Target: the spike base protein of the RCAP_Rcc01079 family, from Roseobacteraceae (possibly a single domain of it): MTPSDTTDLAEVAIGLYVETGGALEMTTVRGETRTVQVADFSILPVGVTRVHATGTTASGIHALVLT

Starting nanobody, numbered sequentially along the chain: DVQLVESGGGLVQAGGSLRVSCAASGRTFSINAMGWFRQAPGKEREFVAAIDTSRGSTYYADSVKGRFTISRDSAKNTVYLQMNSLKPEDTAVYYCAAERFSYDSDGDILSVSNYWGQGTQVTVSS

Modelled complex:
């Protein structure tokens, strides 16, 4: 997926997978926007509605969805 | 700090099943998630499945959903990956990973760091 400051994920994610670590700025299902520092090949088990382009230096980000 | 040892790999026919396991030792009370990655020859390492140690939530790559099941034995600090309906493209070295989270003052995850096992070979023949 491509980070965006203005567009929510097509589906709400139940978690994120990140191939290349760095900073990850995201809006959670609770409506809070925050930044997490992740390592390469990280699984982040949080509900996410948006991954922001500003504030995100991590790459290879995959939204994990139920469907 | 944390040592991960995979086992249970082997040769299986397509359509068959296999269970791999990963035992964690050392400072295991600090592990917040465990999971499986795999790497086939000439390919990049890819995510397979993960389980959160606090809530037990499970996550799967699309390529394995419905076929693989991750589970955890918290008393033994061991995770399992049950692989059903195996295909030749599932052939890879399967790596166990463990994650340690740090938290901010509000209890939200602030950072993630990882530990890796040595891998176990799974080979699916046609």
């Amino acid at each position: 997926m491509t980070p965006s400051d203005t567009t929510d994920l097509a589906e709400v994610a139940i978690g994120l997978y990140v191939e290349t670590g760095g900073a990850l700025e995201m809006t959670t299902v609770r409506g809070e926007t925050r930044t997490v520092q992740v390592a390469d090949f990280s699984i982040l088990p949080v509900g996410v509605t948006r991954v922001h382009a500003t504030g995100t230096t991590a790459s290879g980000i995959h939204a994990l969805v139920l469907t | 700090d944390v040592q991960l040892v995979e086992s249970g790999g082997g040769l299986v026919q397509a359509g068959g099943s296999l269970r791999v396991s990963c035992a964690a030792s050392g400072r295991t009370f600090s592990i917040n998630a465990m999971g499986w990655f795999r790497q086939a020859p000439g390919k990049e390492r890819e995510f397979v499945a993960a389980i959160d140690t606090s809530r037990g939530s499970t996550y799967y790559a699309d390529s394995v959903k419905g076929r693989f099941t991750i589970s955890r034995d918290s008393a033994k600090n061991t995770v399992y990956l049950q692989m059903n309906s195996l295909k030749p493209e599932d052939t890879a070295v399967y790596y166990c990973a463990a994650e340690r989270f740090s938290y901010d003052s509000d209890g939200d995850i602030l950072s993630v760091s990882n530990y890796w096992g040595q891998g176990t070979q799974v080979t699916v023949s046609s």

The structures and binding effects described here were predicted by a model, and experiments might show something different.

## Mutant 1: D52F and S113Y

D52F in CDR2, together with S113Y in CDR3, was predicted to be tolerated, with essentially no change from the starting design. The binder's Asp52 had only grazed the target's Pro45, whereas Phe52 lay against both Ile43 and Pro45. Tyr113, like the serine before it, hardly reached the target's Ala39, and the binder's Ser111 lost its contact with Gln37. The added hydrophobic contact brought no net gain in this pairing, so the starting design remained the baseline.

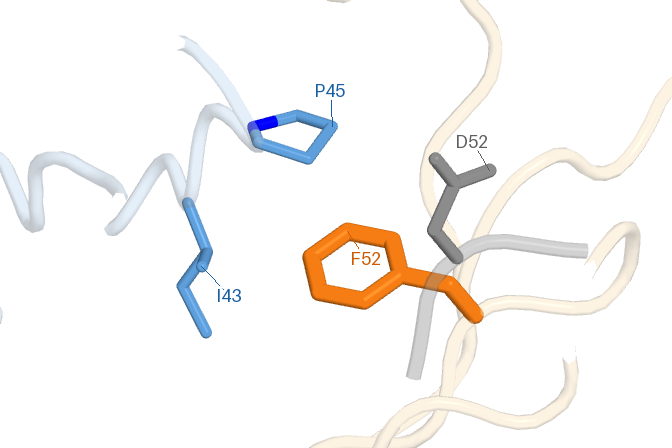
D52F beside the target's Ile43 and Pro45, with the old side chain in gray, the new one in orange and target residues in blue. These views use one predicted model apiece and draw its polar contacts as dashes; a bond that most other predictions lack is treated as absent in the text.

## Mutant 2: A50H

The CDR2 substitution A50H was predicted to improve binding. Both alanine and histidine rested against the target's Ile43, so no new partner accounted for the gain. A plausible inference is that the imidazole ring covered more of that branched side chain than a methyl group could. His50 entered the baseline.

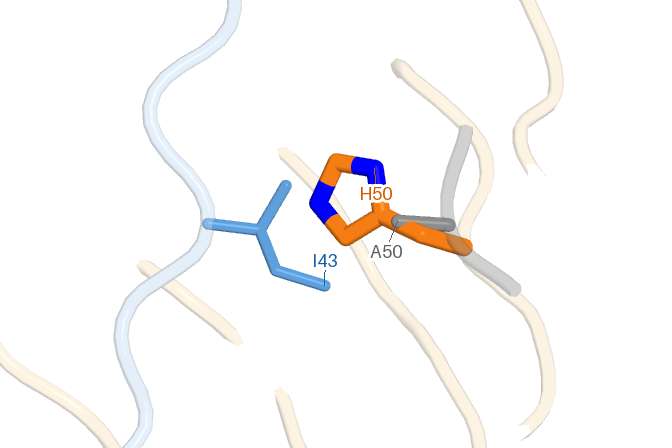
A50H next to the target's Ile43.

## Mutant 3: E99N

With E99N in CDR3, the modelled interface deteriorated. Glu99 had hydrogen-bonded to the backbone of the target's Ile43 while also lying against that residue. Asn99 merely brushed Phe41, Ser42 and Ile43, and the binder's Ile109 lost contact with Pro45. Asparagine can form hydrogen bonds too, but it is a carbon shorter and probably lacked the reach. Glu99 stayed.

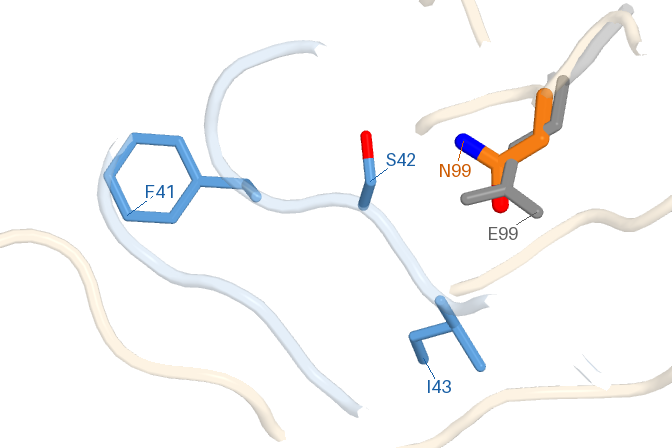
E99N with the target's Phe41, Ser42 and Ile43.

## Mutant 4: L110P

L110P, also in CDR3, was predicted to be damaging. Leu110 had formed a main-chain hydrogen bond with the backbone of the target's Gln37, which sits in a strand. Pro110 lost that bond and only skimmed Val36, Leu44 and Val46. Its neighbours changed partners as well: the binder's Ile109 left Leu44 and Pro45 for Met26, Thr28 and Arg34, and Asp108 stopped resting on Arg34. Proline has no amide hydrogen and restricts the backbone, which likely disrupted the pairing with the strand. Leucine was retained.

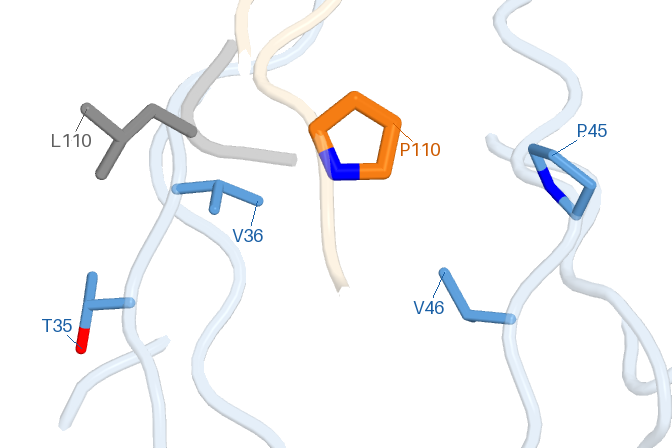
L110P with the target's Thr35, Val36, Pro45 and Val46.

## Mutant 5: D108G and S111G

Combining D108G and S111G in CDR3 was predicted to impair binding. Asp108 had lain against the target's Arg34 and formed salt bridges with Arg30 and Arg34, although it also sat near the like-charged Glu32. Gly108 offered just a backbone hydrogen bond to Arg34. Gly111 had only a faint touch on Val36 and Gln37, where serine had sat firmly against Gln37, and the binder's Ile109 again lost Pro45. Missing side chains or a floppier loop could explain the result, but neither substitution could be blamed individually. Both were dropped.

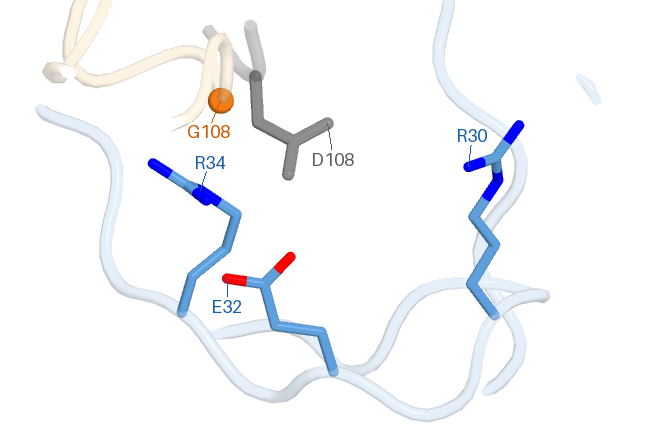
D108G near the target's Arg30, Glu32 and Arg34.

## Mutant 6: I109V

The modelled interface deteriorated when I109V shortened this CDR3 side chain. Ile109 had contacted both Leu44 and Pro45 of the target. Val109 kept Leu44 and made a backbone hydrogen bond to Arg34, but no longer reached Pro45. The extra carbon of isoleucine appeared to be needed to span this hydrophobic patch, and the baseline kept it.

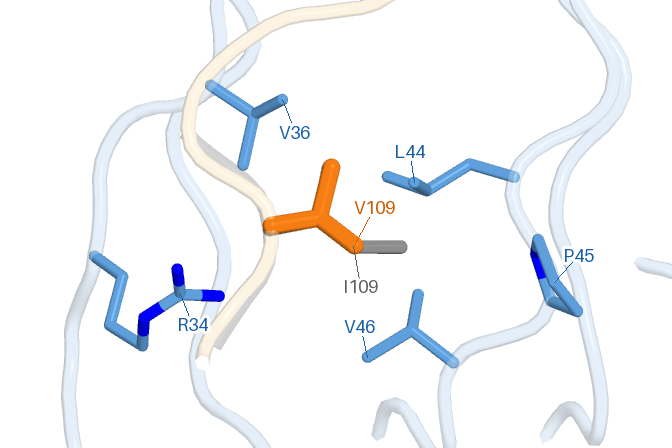
I109V among the target's Arg34, Val36, Leu44, Pro45 and Val46.

## Mutant 7: V112I

V112I in CDR3 was predicted to be advantageous. Val112 had paired its backbone with those of the target's Gln37 and Ala39, and its side chain had rested on Val38 and Ser42. Ile112 preserved all of this and also reached Leu44. Both residues are beta-branched and suit an extended backbone, so isoleucine probably filled spare hydrophobic space without disturbing the pairing. It joined His50 in the baseline.

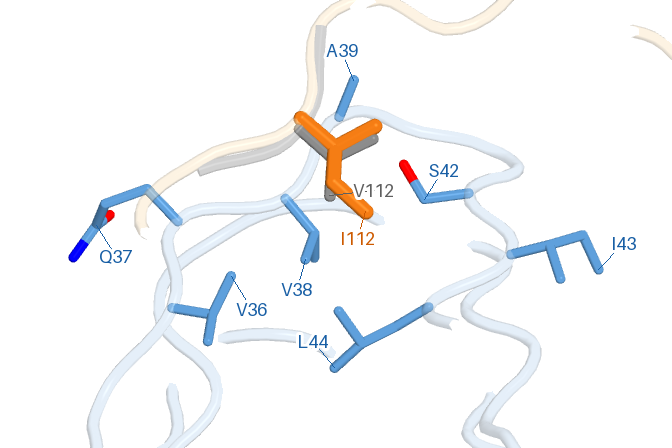
V112I with the target's Val36, Gln37, Val38, Ala39, Ser42, Ile43 and Leu44.

## Mutant 8: S111V

Next door, S111V was predicted to impair binding. Valine lay against the target's Gln37 just as serine had, and the binder's Tyr59 even gained a contact with Ile43, so the contacts did not explain the decline. A small polar side chain may simply be a better neighbour for the glutamine. Ser111 was kept.

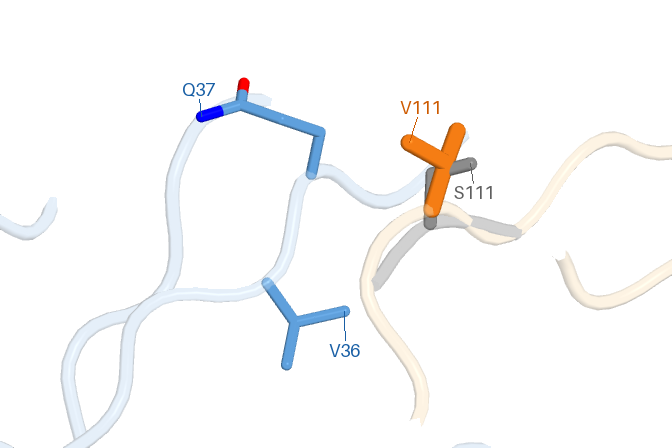
S111V beside the target's Val36 and Gln37.

## Mutant 9: F101Q

F101Q in CDR3 was predicted to be severely damaging. Phe101 had sat against the target's Pro45, while Gln101 made only glancing contact with Ile43 and Pro45. Aromatic rings pack well against proline, and a flexible polar amide was presumably a poor replacement. The binder's Glu44 was no longer close to the like-charged Glu19 of the target, but any relief from that did not offset the loss. The baseline was unchanged.

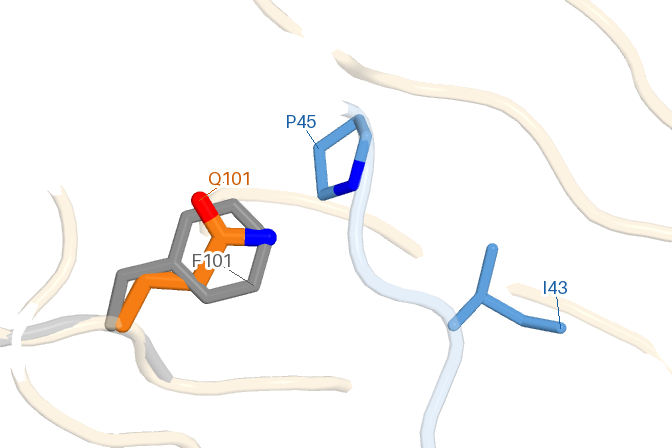
F101Q with the target's Ile43 and Pro45.

## Mutant 10: I112H

The modelled interface deteriorated sharply with I112H. Ile112 had combined backbone bonds to the target's Gln37 and Ala39 with side-chain contacts to Val38, Ser42 and Leu44. The histidine mutant could not be placed reliably on the target, so its contacts could not be read. A flat, polar ring probably fitted badly in a space suited to branched aliphatic groups. Isoleucine stayed.

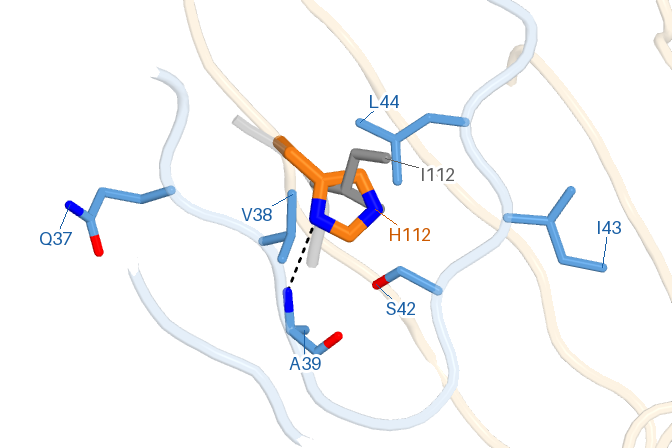
I112H with the target's Gln37, Val38, Ala39, Ser42, Ile43 and Leu44.

## Mutant 11: D52T and D108N

D52T in CDR2 and D108N in CDR3 were together predicted to improve binding. Asp52 had made no consistent contact in the baseline, whereas Thr52 settled against the target's Pro45. Asn108 still lay on Arg34, but gave up the salt bridges to Arg30 and Arg34 along with the like-charge encounter with Glu32. The gain could have come from the new packing, the removal of negative charge, or both. Either way, those salt bridges were dispensable in this combination. Both substitutions were carried forward.

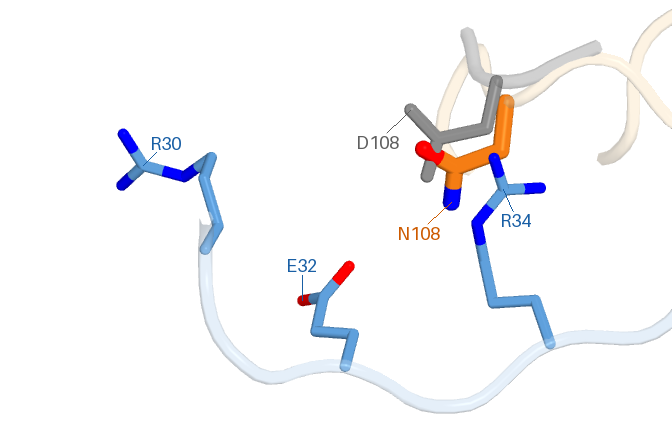
D108N near the target's Arg30, Glu32 and Arg34.

## Mutant 12: F101W

Enlarging the CDR3 aromatic ring through F101W was predicted to be damaging. Trp101 still contacted the target's Pro45, but the binder's Tyr59 lost a hydrogen bond to the backbone of Ile14 and picked up a contact with Ile43. The bulkier indole may have shifted how the binder sat. Since glutamine had also fared badly, the position seemed to call for a ring of about phenylalanine's size, and Phe101 remained.

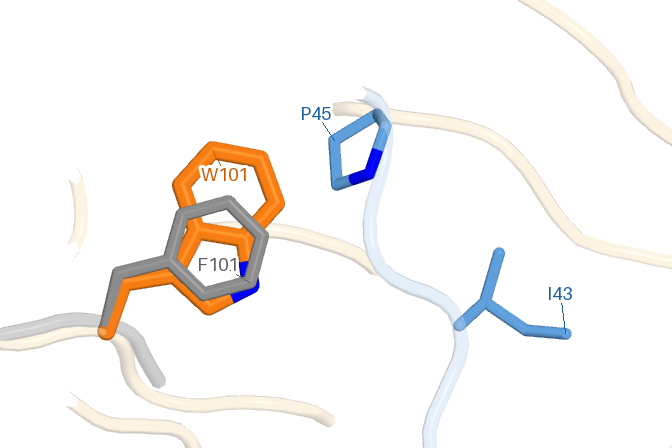
F101W with the target's Ile43 and Pro45.

## Mutant 13: S102E and S113T

The CDR3 pair S102E and S113T was predicted to be tolerated, leaving the interface about as it was. Neither serine nor glutamate at 102 engaged the target consistently, and Thr113 only grazed Ala39, as serine and tyrosine had. Both positions appeared peripheral, and the baseline kept its serines.

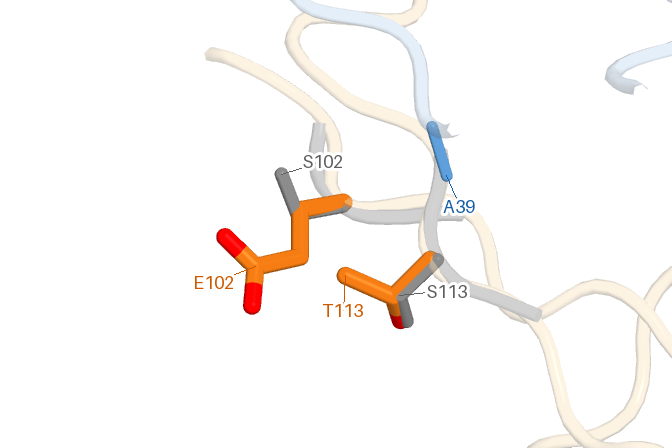
S113T and S102E, shown with the target's Ala39.

## Mutant 14: E99V

E99V was predicted to impair binding greatly. Glu99 had provided packing and a hydrogen bond to the backbone of the target's Ile43, and with valine the model found no dependable arrangement of the complex. Valine is short and has no side-chain hydrogen-bonding group. Taken with the asparagine result, this suggested that both length and polarity mattered here. Glutamate was retained.

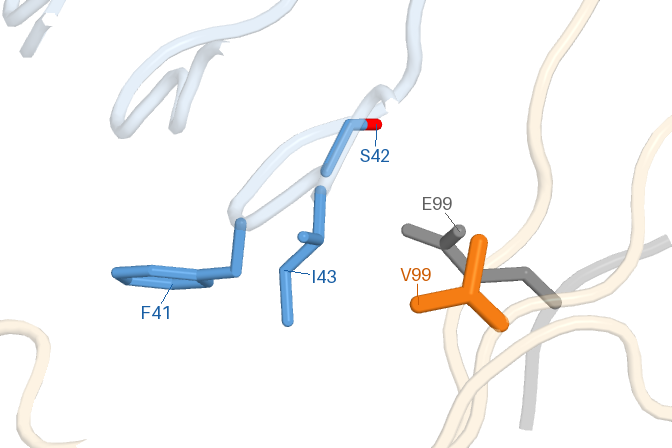
E99V with the target's Phe41, Ser42 and Ile43.

## Mutant 15: H50A and N108D

When H50A and N108D restored the starting residues at these positions, the modelled interface deteriorated. Ala50 still touched the target's Ile43. Asp108 stayed against Arg34 and regained a salt bridge to Arg30, but was again close to Glu32. Elsewhere, the binder's Tyr59 and Asn114 lost hydrogen bonds to the backbones of Ile14 and Phe41, respectively, while its Phe37 gained contact with Ile43 and its Lys65 bonded to the backbone of Val65. Losing His50 might alone have caused the decline, given mutant 2, so this did not establish a separate benefit for Asn108. Neither reversion was adopted.

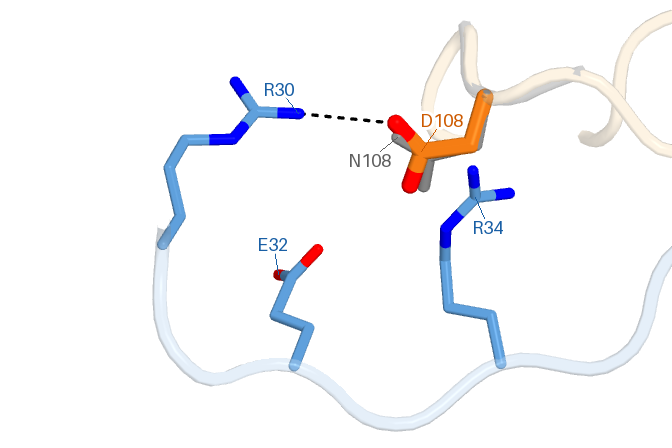
N108D near the target's Arg30, Glu32 and Arg34.

## Mutant 16: T52R

In CDR2, T52R was predicted to be damaging. Arginine contacted the target's Pro45, as threonine had, so the contacts offered no clear cause. A long, charged side chain with no salt-bridge partner may have been costly beside this nonpolar residue. Thr52 stayed in the baseline.

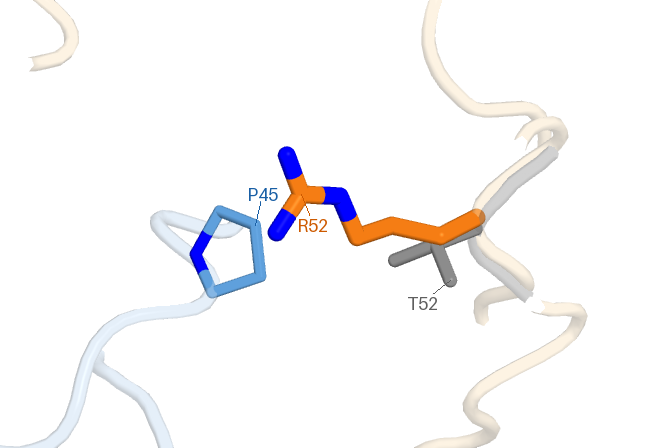
T52R beside the target's Pro45.

## Mutant 17: I112V

The CDR3 reversion I112V was predicted to impair binding severely. Val112 kept the backbone bonds to the target's Gln37 and Ala39 and the contacts with Val38 and Ser42, but fell short of Leu44. This mirrored mutant 7 and supported the inference that reaching Leu44 was what made isoleucine valuable, although the loss here was larger than the earlier gain. Ile112 was kept.

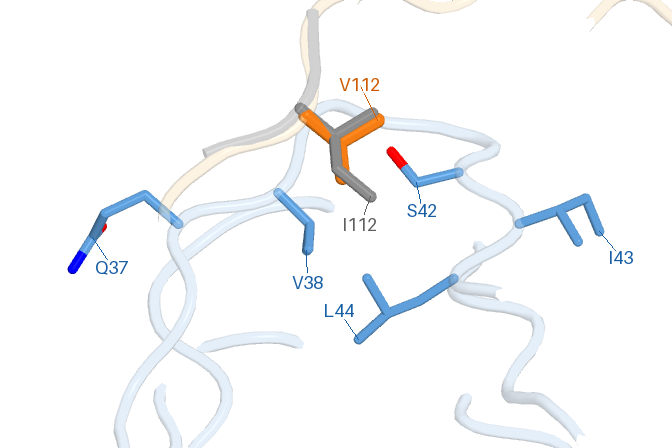
I112V with the target's Gln37, Val38, Ser42, Ile43 and Leu44.

## The resulting design and the target's preferences

The best design was mutant 11, carrying A50H, D52T, D108N and V112I. It was predicted to bind far better than the starting nanobody, with moderate confidence in the modelled interface.

Its sequence: DVQLVESGGGLVQAGGSLRVSCAASGRTFSINAMGWFRQAPGKEREFVAHITTSRGSTYYADSVKGRFTISRDSAKNTVYLQMNSLKPEDTAVYYCAAERFSYDSDGNILSISNYWGQGTQVTVSS

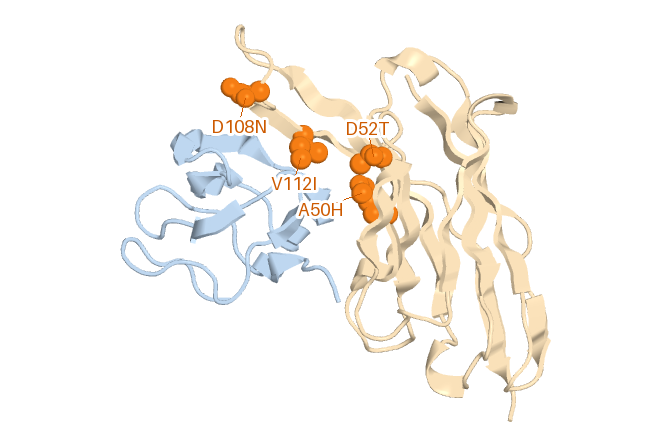
The whole final complex, with the target in pale blue, the binder in pale orange and the side chains that differ from the start as orange spheres.

The predictions favored a binder that paired its CDR3 backbone with the target's Gln37 and Ala39, through Leu110 and Ile112, and covered the hydrophobic stretch from Ile43 to Pro45. That coverage came from isoleucines at 109 and 112, both long enough to reach partners that valine missed, from phenylalanine at 101 against Pro45, and from histidine at 50 against Ile43. Position 99 needed glutamate's reach to the Ile43 backbone, and serine was preferred at 111. Thr52 and Asn108 were favored as a pair.

Around this core, the binder's Phe37, Arg45, Phe47 and Trp116 collectively covered the target's Tyr17, Phe41 and Ile43. Its Tyr59 engaged Ile14, Pro45 and Leu64, and its Asn114 bonded to the backbones of Asp40 and Phe41. None of these positions was varied, so their best side chains remained unknown.

Positions 102 and 113 seemed permissive. The predictions argued against proline at 110, paired glycines at 108 and 111, valine at 109, 111 or 112, and arginine at 52. They also disfavored asparagine at 99 and tryptophan at 101, and were especially hard on valine at 99, glutamine at 101 and histidine at 112.